# Fitting a minibinder to an AAA family ATPase

A histidine sits amid the helices, strands and loops of this site on an AAA family ATPase from Gammaproteobacteria. A 92-residue minibinder faces it with its third and fourth helices. All structures and binding outcomes here are computed, not measured.

Target: MILAQEYEEVIDAIKKHLYPRRKYLIAIDGYPGTGKSSLSRFLAFKLEMPAIETDLLRVLEEEQPSYRLGELRNLIQSRHDQNRPVIVEGIFTLDTLDKIGLVPDYLIYVDNSEANCGYSLRHSMPEYLEKYKPHVLASYVCNTDFIKM

Starting binder: SLQRKLNEQKILDLIRKLMAEANKLVKAGGGSPEDLGKKVVDKVFAEARRLGVTKNKVVQLFTKVAQEAKKKGYAKEFIEKTAVMAMNTRIQ

Predicted starting complex, target first:
């Protein structure tokens, strides 16, 4: 587990929204390889809640990222039906949630000064950023420069 | 190095200054958010190149200032156009 002051600061920022426990949707977004999954796992451990890594729900035969949306909706709804929070993490998280009619209650954007989207996402990432602007809409921007890429 | 950090701070301060000036013009109807955002981005990247501040660091600093601008109530479209334009320079 990566232990960093930057991750603890995210805990400090979000904790007030989660105690007492409530129906709450936390989204973690950012470029590939910026440490989104590491942050997601840290938050899941420290806040004692599950995190859904959307990569596990990808439809692999498609060139552009797409997801098994019905399964994602069911996972989120099973938590929220019990008035419990859940984390969703991915690279196109706002688009994915939009397709199932959801808007996150709290958005964390993970940023790293060495980030890039690579060749495969050279068209889809700009389109996503122009439409959803996750780095502007974020409730919190988590800097992961302590992780060398 | 200390010089790198000083140059990064100079760029951060430049972004803050230019965005504040452009935001005033946007709110006064003195230009489009997109055109003024482009001017800010272009000026900042030109100065960053002169000071040896990397493109990716500049984008990170723009994201920081966009968050500050949002809290200060700058024009929404101006923040969005400027921050997206800066972030899109990371495409490879």
């Amino acid at each position: 587990m990566i232990l960093a002051q930057e991750y603890e600061e995210v805990i400090d920022a979000i904790k007030k929204h989660l105690y007492p426990r409530r129906k709450y949707l936390i989204a973690i977004d950012g470029y590939p390889g910026t440490g989104k999954s590491s942050l997601s796992r840290f938050l899941a451990f420290k806040l004692e809640m599950p995190a859904i890594e959307t990569d596990l729900l990808r439809v692999l035969e498609e060139e552009q990222p797409s997801y098994r949306l019905g399964e994602l909706r069911n996972l989120i709804q099973s938590r929220h039906d019990q008035n419990r929070p859940v984390i969703v993490e991915g690279i196109f998280t706002l688009d994915t949630l939009d397709k199932i009619g959801l808007v996150p209650d709290y958005l964390i954007y993970v940023d790293n000064s060495e980030a890039n989207c690579g060749y495969s996402l050279r068209h889809s990432m700009p389109e996503y950023l122009e439409k959803y602007k996750p780095h502007v809409l974020a409730s919190y921007v988590c800097n992961t420069d302590f992780i060398k890429m | 190095s200390l010089q790198r950090k000083l140059n990064e701070q100079k760029i951060l301060d430049l972004i803050r200054k230019l965005m504040a000036e452009a935001n005033k013009l946007v709110k006064a109807g003195g230009g489009s958010p997109e055109d003024l955002g482009k001017k800010v981005v272009d000026k900042v990247f030109a100065e960053a190149r002169r000071l040896g501040v990397t493109k990716n660091k500049v984008v990170q600093l723009f994201t920081k200032v966009a968050q500050e601008a949002k809290k200060k109530g700058y024009a929404k479209e101006f923040i969005e156009k400027t921050a997206v334009m800066a972030m899109n320079t990371r495409i490879q």

Every replacement is made in the binder, on the best design so far, and judged against that design.

## Design 1: T63->R

Is T63->R predicted to lose affinity?

Result: Yes, heavily. T63 in helix 3 packs against target V141, while the arginine variant has no reliable pose. A long, charged side chain probably fits this spot poorly. T63 stays.

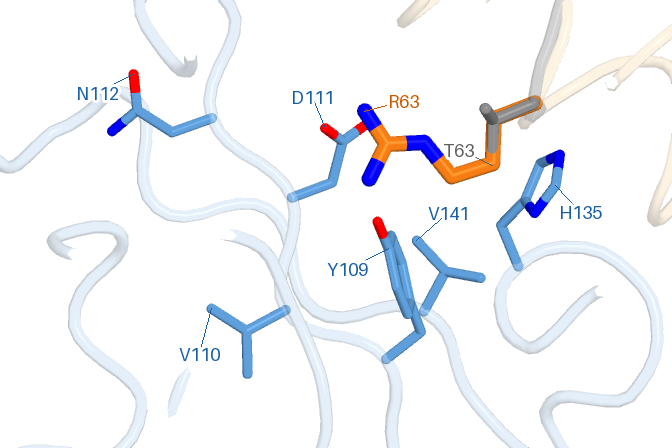
T63->R overlaid on the earlier pose near target D111 and V141, with the old side chain gray, the new orange and target residues blue. These views use one predicted model apiece and draw its polar contacts as dashes; the text counts only contacts that most of the models share.

## Design 2: K57->E + A83->I

Is K57->E + A83->I a predicted upgrade?

Result: No, a large downgrade, with no dependable pose. Glutamate cannot keep K57's salt bridge to target D145, and isoleucine adds bulk where A83's backbone hydrogen-bonds to target H135. Either could be responsible, and neither is kept.

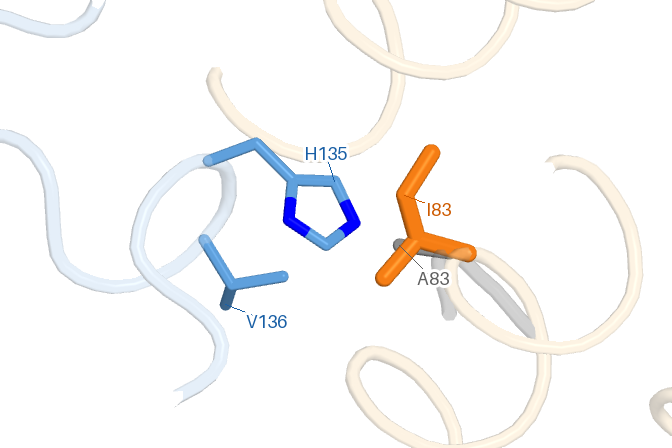
A83->I overlaid on the earlier pose beside target H135 and V136.

## Design 3: V84->L

Does V84->L raise predicted binding?

Result: It doesn't; it lowers it. V84 in helix 4 rests against target L129, E130 and K133. The leucine variant's placement is uncertain, perhaps because the longer side chain crowds this patch. V84 stays.

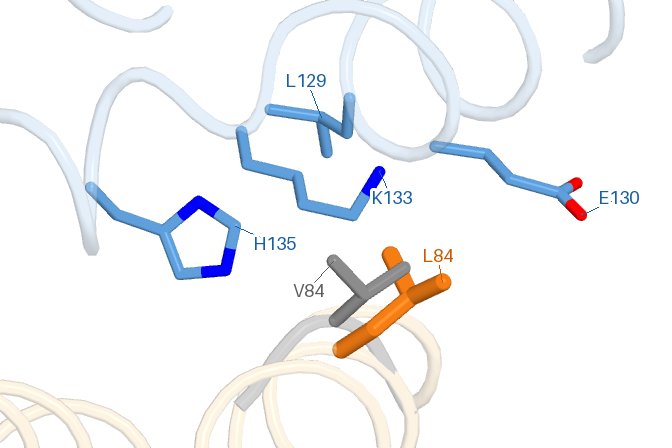
V84->L beside target L129, E130, K133 and H135.

## Design 4: V58->T + N88->L

Does V58->T + N88->L lose modelled affinity?

Result: No, it gains a great deal, and both replacements carry forward. In helix 4, N88 meets only target P126, whereas leucine also covers L129 and E130. Binder K57 gains packing against target S113, and V84 leaves target L129. Position 58 has no lasting contact either way, so leucine's nonpolar reach is the likelier cause, though it is not tested alone.

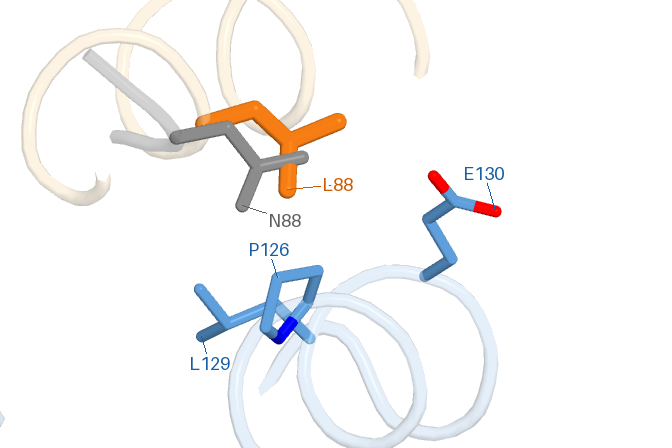
N88->L beside target P126, L129 and E130.

## Design 5: K57->R + L88->I

Is K57->R + L88->I an expected upgrade for binding?

Result: No, a downgrade. Arginine only grazes target N143 and D145, giving up lysine's salt bridge and its packing against S113. Isoleucine loses target L129, which binder V84 picks up. Either seemingly conservative replacement may contribute, and both are dropped.

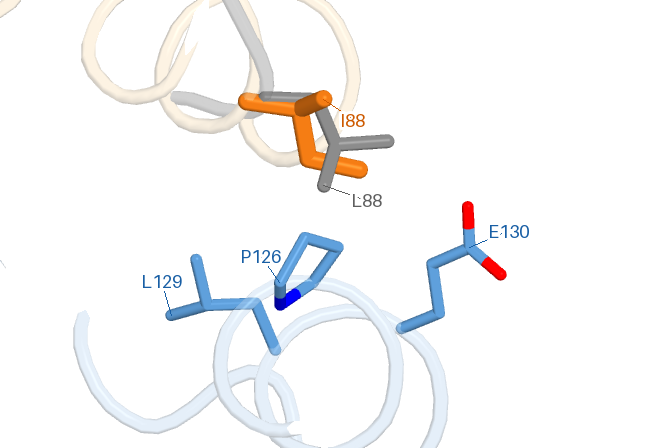
L88->I beside target P126, L129 and E130.

## Design 6: N56->I + Q60->L + E80->K

Does N56->I + Q60->L + E80->K raise computed binding?

Result: It lowers it sharply, leaving no trustworthy pose. Nonpolar side chains cannot make the hydrogen bonds from N56 to the target's A115 backbone or from Q60 to target D145. Lysine at 80 would put a positive charge beside target K133. These possible causes cannot be separated, and none of the replacements is kept.

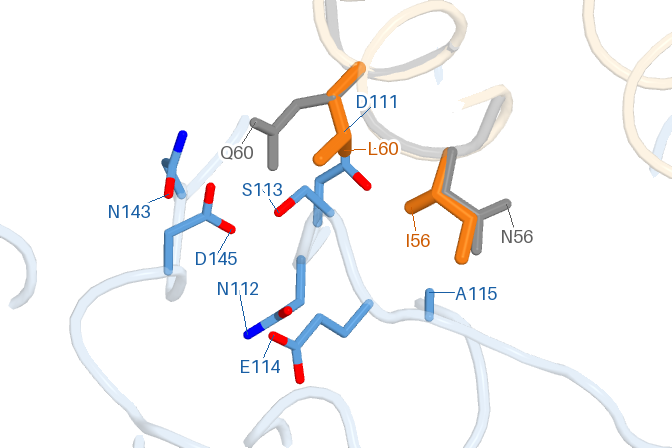
Q60->L and N56->I overlaid on the earlier pose near target D111, S113, A115 and D145.

## Design 7: T89->I

Is T89->I expected to lose affinity?

Result: No, it gains, and I89 carries forward. Neither residue at this helix 4 position holds a steady target contact. Elsewhere, N56 loses its bond to target A115, and I91 leaves target R122. The contacts do not explain the gain.

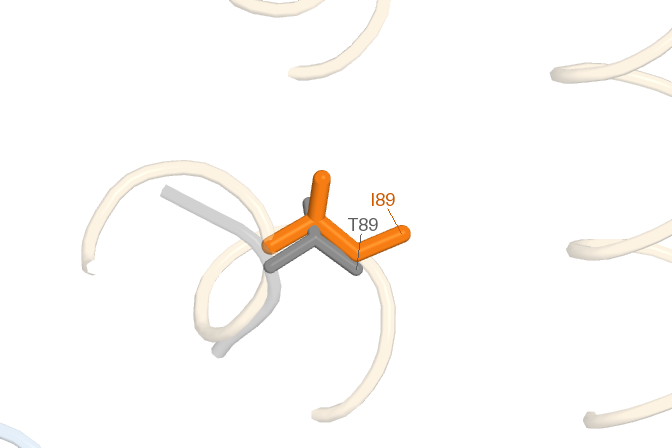
T89->I, with no target residue near enough to draw.

## Design 8: M87->D

Is M87->D a predicted upgrade?

Result: Yes, and D87 carries forward. Methionine in helix 4 lies against target Y31, Y109, L129 and H135. Aspartate gives up Y109 but hydrogen-bonds to Y31, which may offset the lost packing. The N56 and I91 contacts just lost return, while L88 leaves target L129.

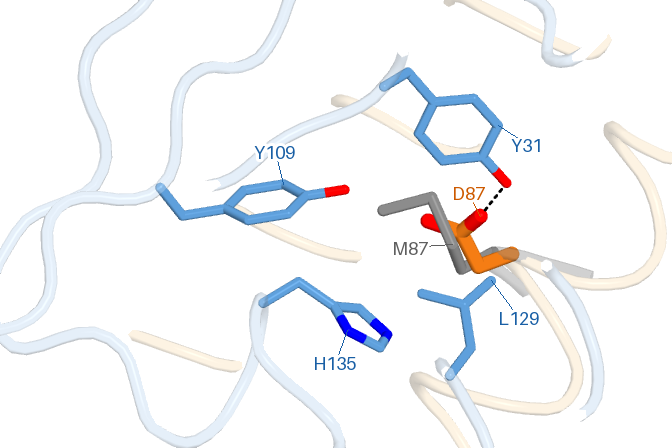
M87->D among target Y31, Y109, L129 and H135.

## Design 9: V84->N

Does V84->N raise modelled binding?

Result: No, it lowers it greatly. Valine packs against target E130 and K133, while asparagine abandons both for H135. Together with the leucine result, this suggests a need for a compact, nonpolar side chain. V84 stays.

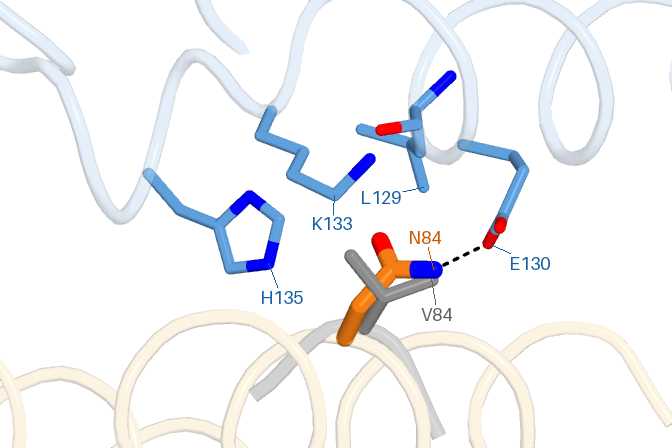
V84->N beside target L129, E130, K133 and H135.

## Design 10: L88->F

Does L88->F lose predicted affinity?

Result: Yes, affinity is lost. Leucine spans target P126 and E130, but phenylalanine keeps only P126. The rigid ring seems to follow this surface less well, so being nonpolar is not enough. L88 stays.

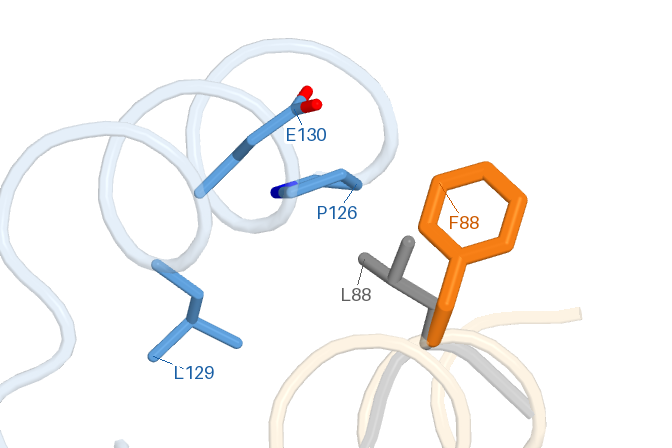
L88->F beside target P126, L129 and E130.

## Design 11: E8->Q + V59->S + D87->M

Is E8->Q + V59->S + D87->M a computed upgrade?

Result: Yes, and all three carry forward. Restored methionine trades target Y31 for Y109, keeping L129 and H135. Q8 in helix 1 and S59 in helix 3, like their predecessors, make no stable contact. Binder N56 and Q60 gain hydrogen bonds to target N116 and N143, respectively, while some packing shifts elsewhere. Since aspartate alone improves on methionine in Design 8, methionine cannot simply take the credit.

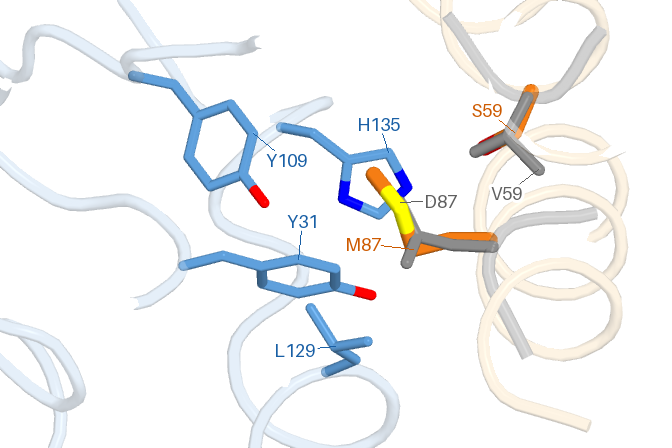
D87->M and V59->S, with target Y31, Y109, L129 and H135.

## Design 12: G30->K

Does G30->K raise predicted binding?

Result: It doesn't; binding is about flat. This binder loop position has no persistent target contact as glycine or lysine, so the new charge presumably finds no partner. G30 stays.

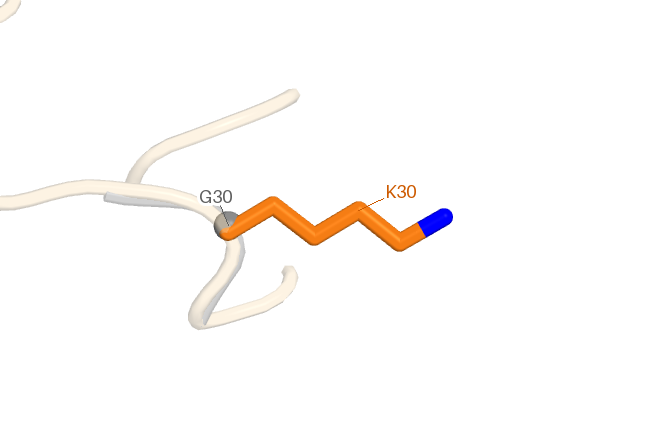
G30->K, with no target residue within drawing range.

## Design 13: T63->H + Q67->L + R90->Y

Is T63->H + Q67->L + R90->Y predicted to lose affinity?

Result: Yes, severely, and no reliable pose emerges. Histidine adds bulk against target V141. Leucine cannot reproduce Q67's hydrogen bonds to the target backbone at H135, V136 and A138. Tyrosine lacks the charge for R90's salt bridge to target D111. Any of these could matter, and all are dropped.

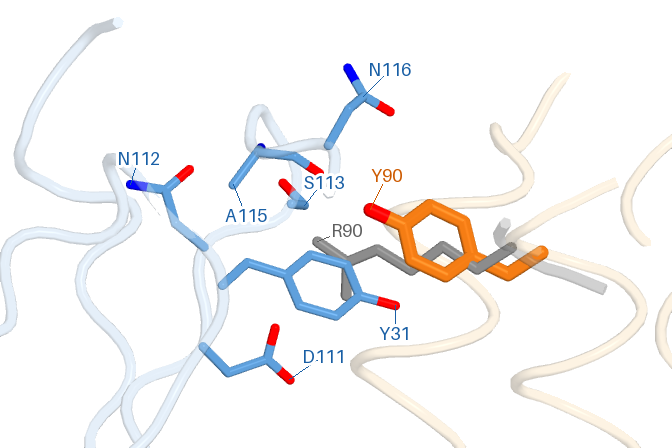
R90->Y overlaid on the earlier pose near target Y31, D111, N112 and A115.

## Design 14: L36->F

Is L36->F a modelled upgrade?

Result: No, it's a sideways move. Neither leucine nor phenylalanine engages the target steadily from this helix 2 position, and the binder apparently tolerates the ring. L36 stays.

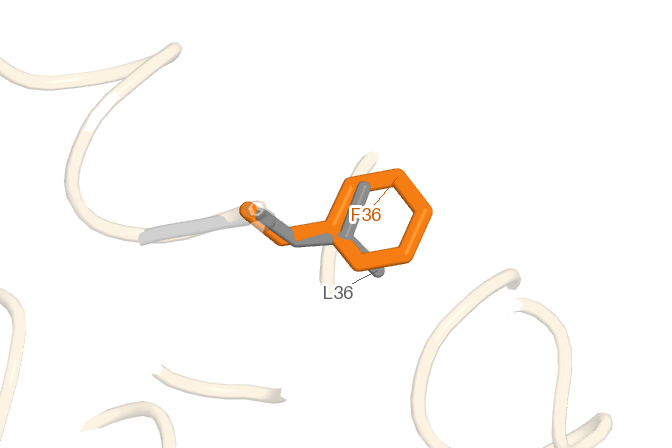
L36->F, with no target residue close enough to show.

## Design 15: A83->M

Does A83->M raise expected binding?

Result: No, it lowers it steeply. Methionine keeps this helix 4 position's backbone hydrogen bond to target H135 and adds packing against V136, but binder Q67 loses its bond to V136's backbone. Q60 gains one to target D111. The added bulk probably disturbs a close fit, as isoleucine may in Design 2. A83 stays.

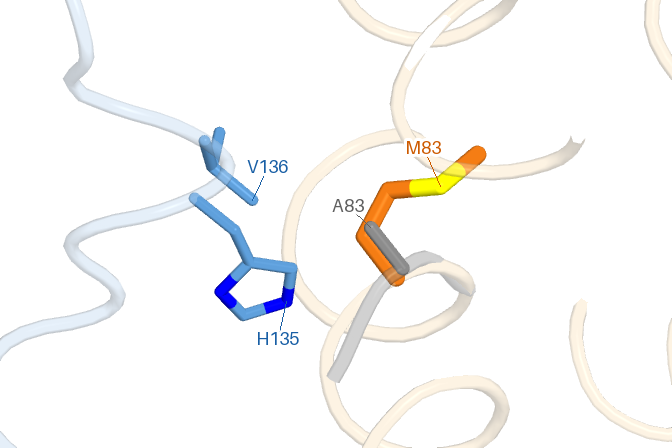
A83->M beside target H135 and V136.

## Design 16: Q67->P + K70->F + E80->Q

Does Q67->P + K70->F + E80->Q lose computed affinity?

Result: Yes, by a wide margin, and the pose is unresolved. Proline removes Q67's hydrogen-bonding amide and may kink helix 3. Phenylalanine cannot make K70's bonds to the target backbone at V136 and A138. Glutamine removes the negative charge beside target K133. No single cause is isolated, and none of the replacements is kept.

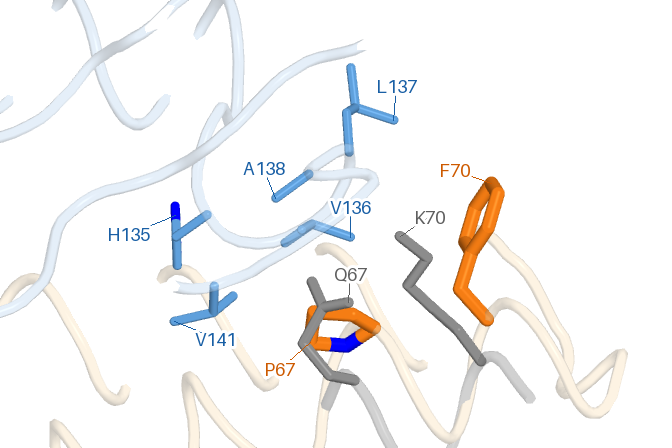
Q67->P and K70->F overlaid on the earlier pose near target H135, V136, A138 and V141.

## The best design

Design 11 is the overall best, with a confidently modelled interface and far better predicted binding than the start. It carries E8->Q + V58->T + V59->S + N88->L + T89->I, with position 87 back at methionine.

Final binder: SLQRKLNQQKILDLIRKLMAEANKLVKAGGGSPEDLGKKVVDKVFAEARRLGVTKNKTSQLFTKVAQEAKKKGYAKEFIEKTAVMAMLIRIQ

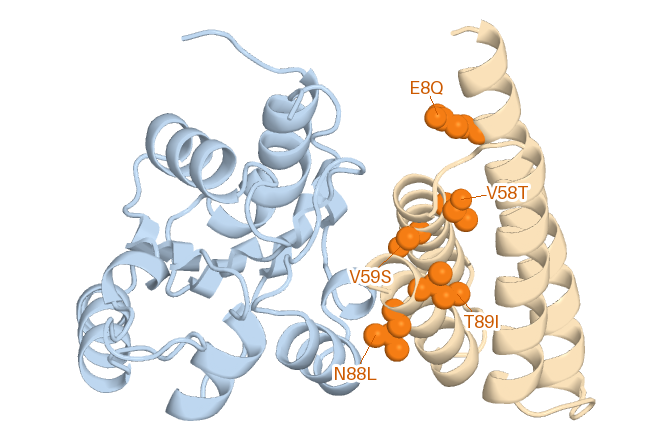
The final complex, with the target pale blue, the binder pale orange and side chains that differ from the start as orange spheres.

## What this target wants

The predictions favor a largely polar face on binder helix 3. N56 hydrogen-bonds to the target loop around S113, K57 pairs with target D145, and Q60 bonds to target N143 and D145. Q67 and K70 hold the target backbone around V136, while small T63 fits against target V141. Apart from T63, these positions are tested only in combinations, so their individual importance is inferred.

On helix 4, the predictions favor closely fitted packing: small A83 by target H135, compact V84 against target E130 and K133, and leucine at 88 over target P126 and E130. Position 87 accepts methionine or aspartate. I91 covers target Y31, C117, M125 and P126, while binder E80 lies against target K133 and R90 pairs with target D111. Isoleucine at 89 is also favored, despite making no steady contact.

The models argue against extra bulk at binder positions 63 and 83, a longer or polar residue at 84, an aromatic ring at 88, and combinations that strip away the interface's hydrogen bonds and salt bridges.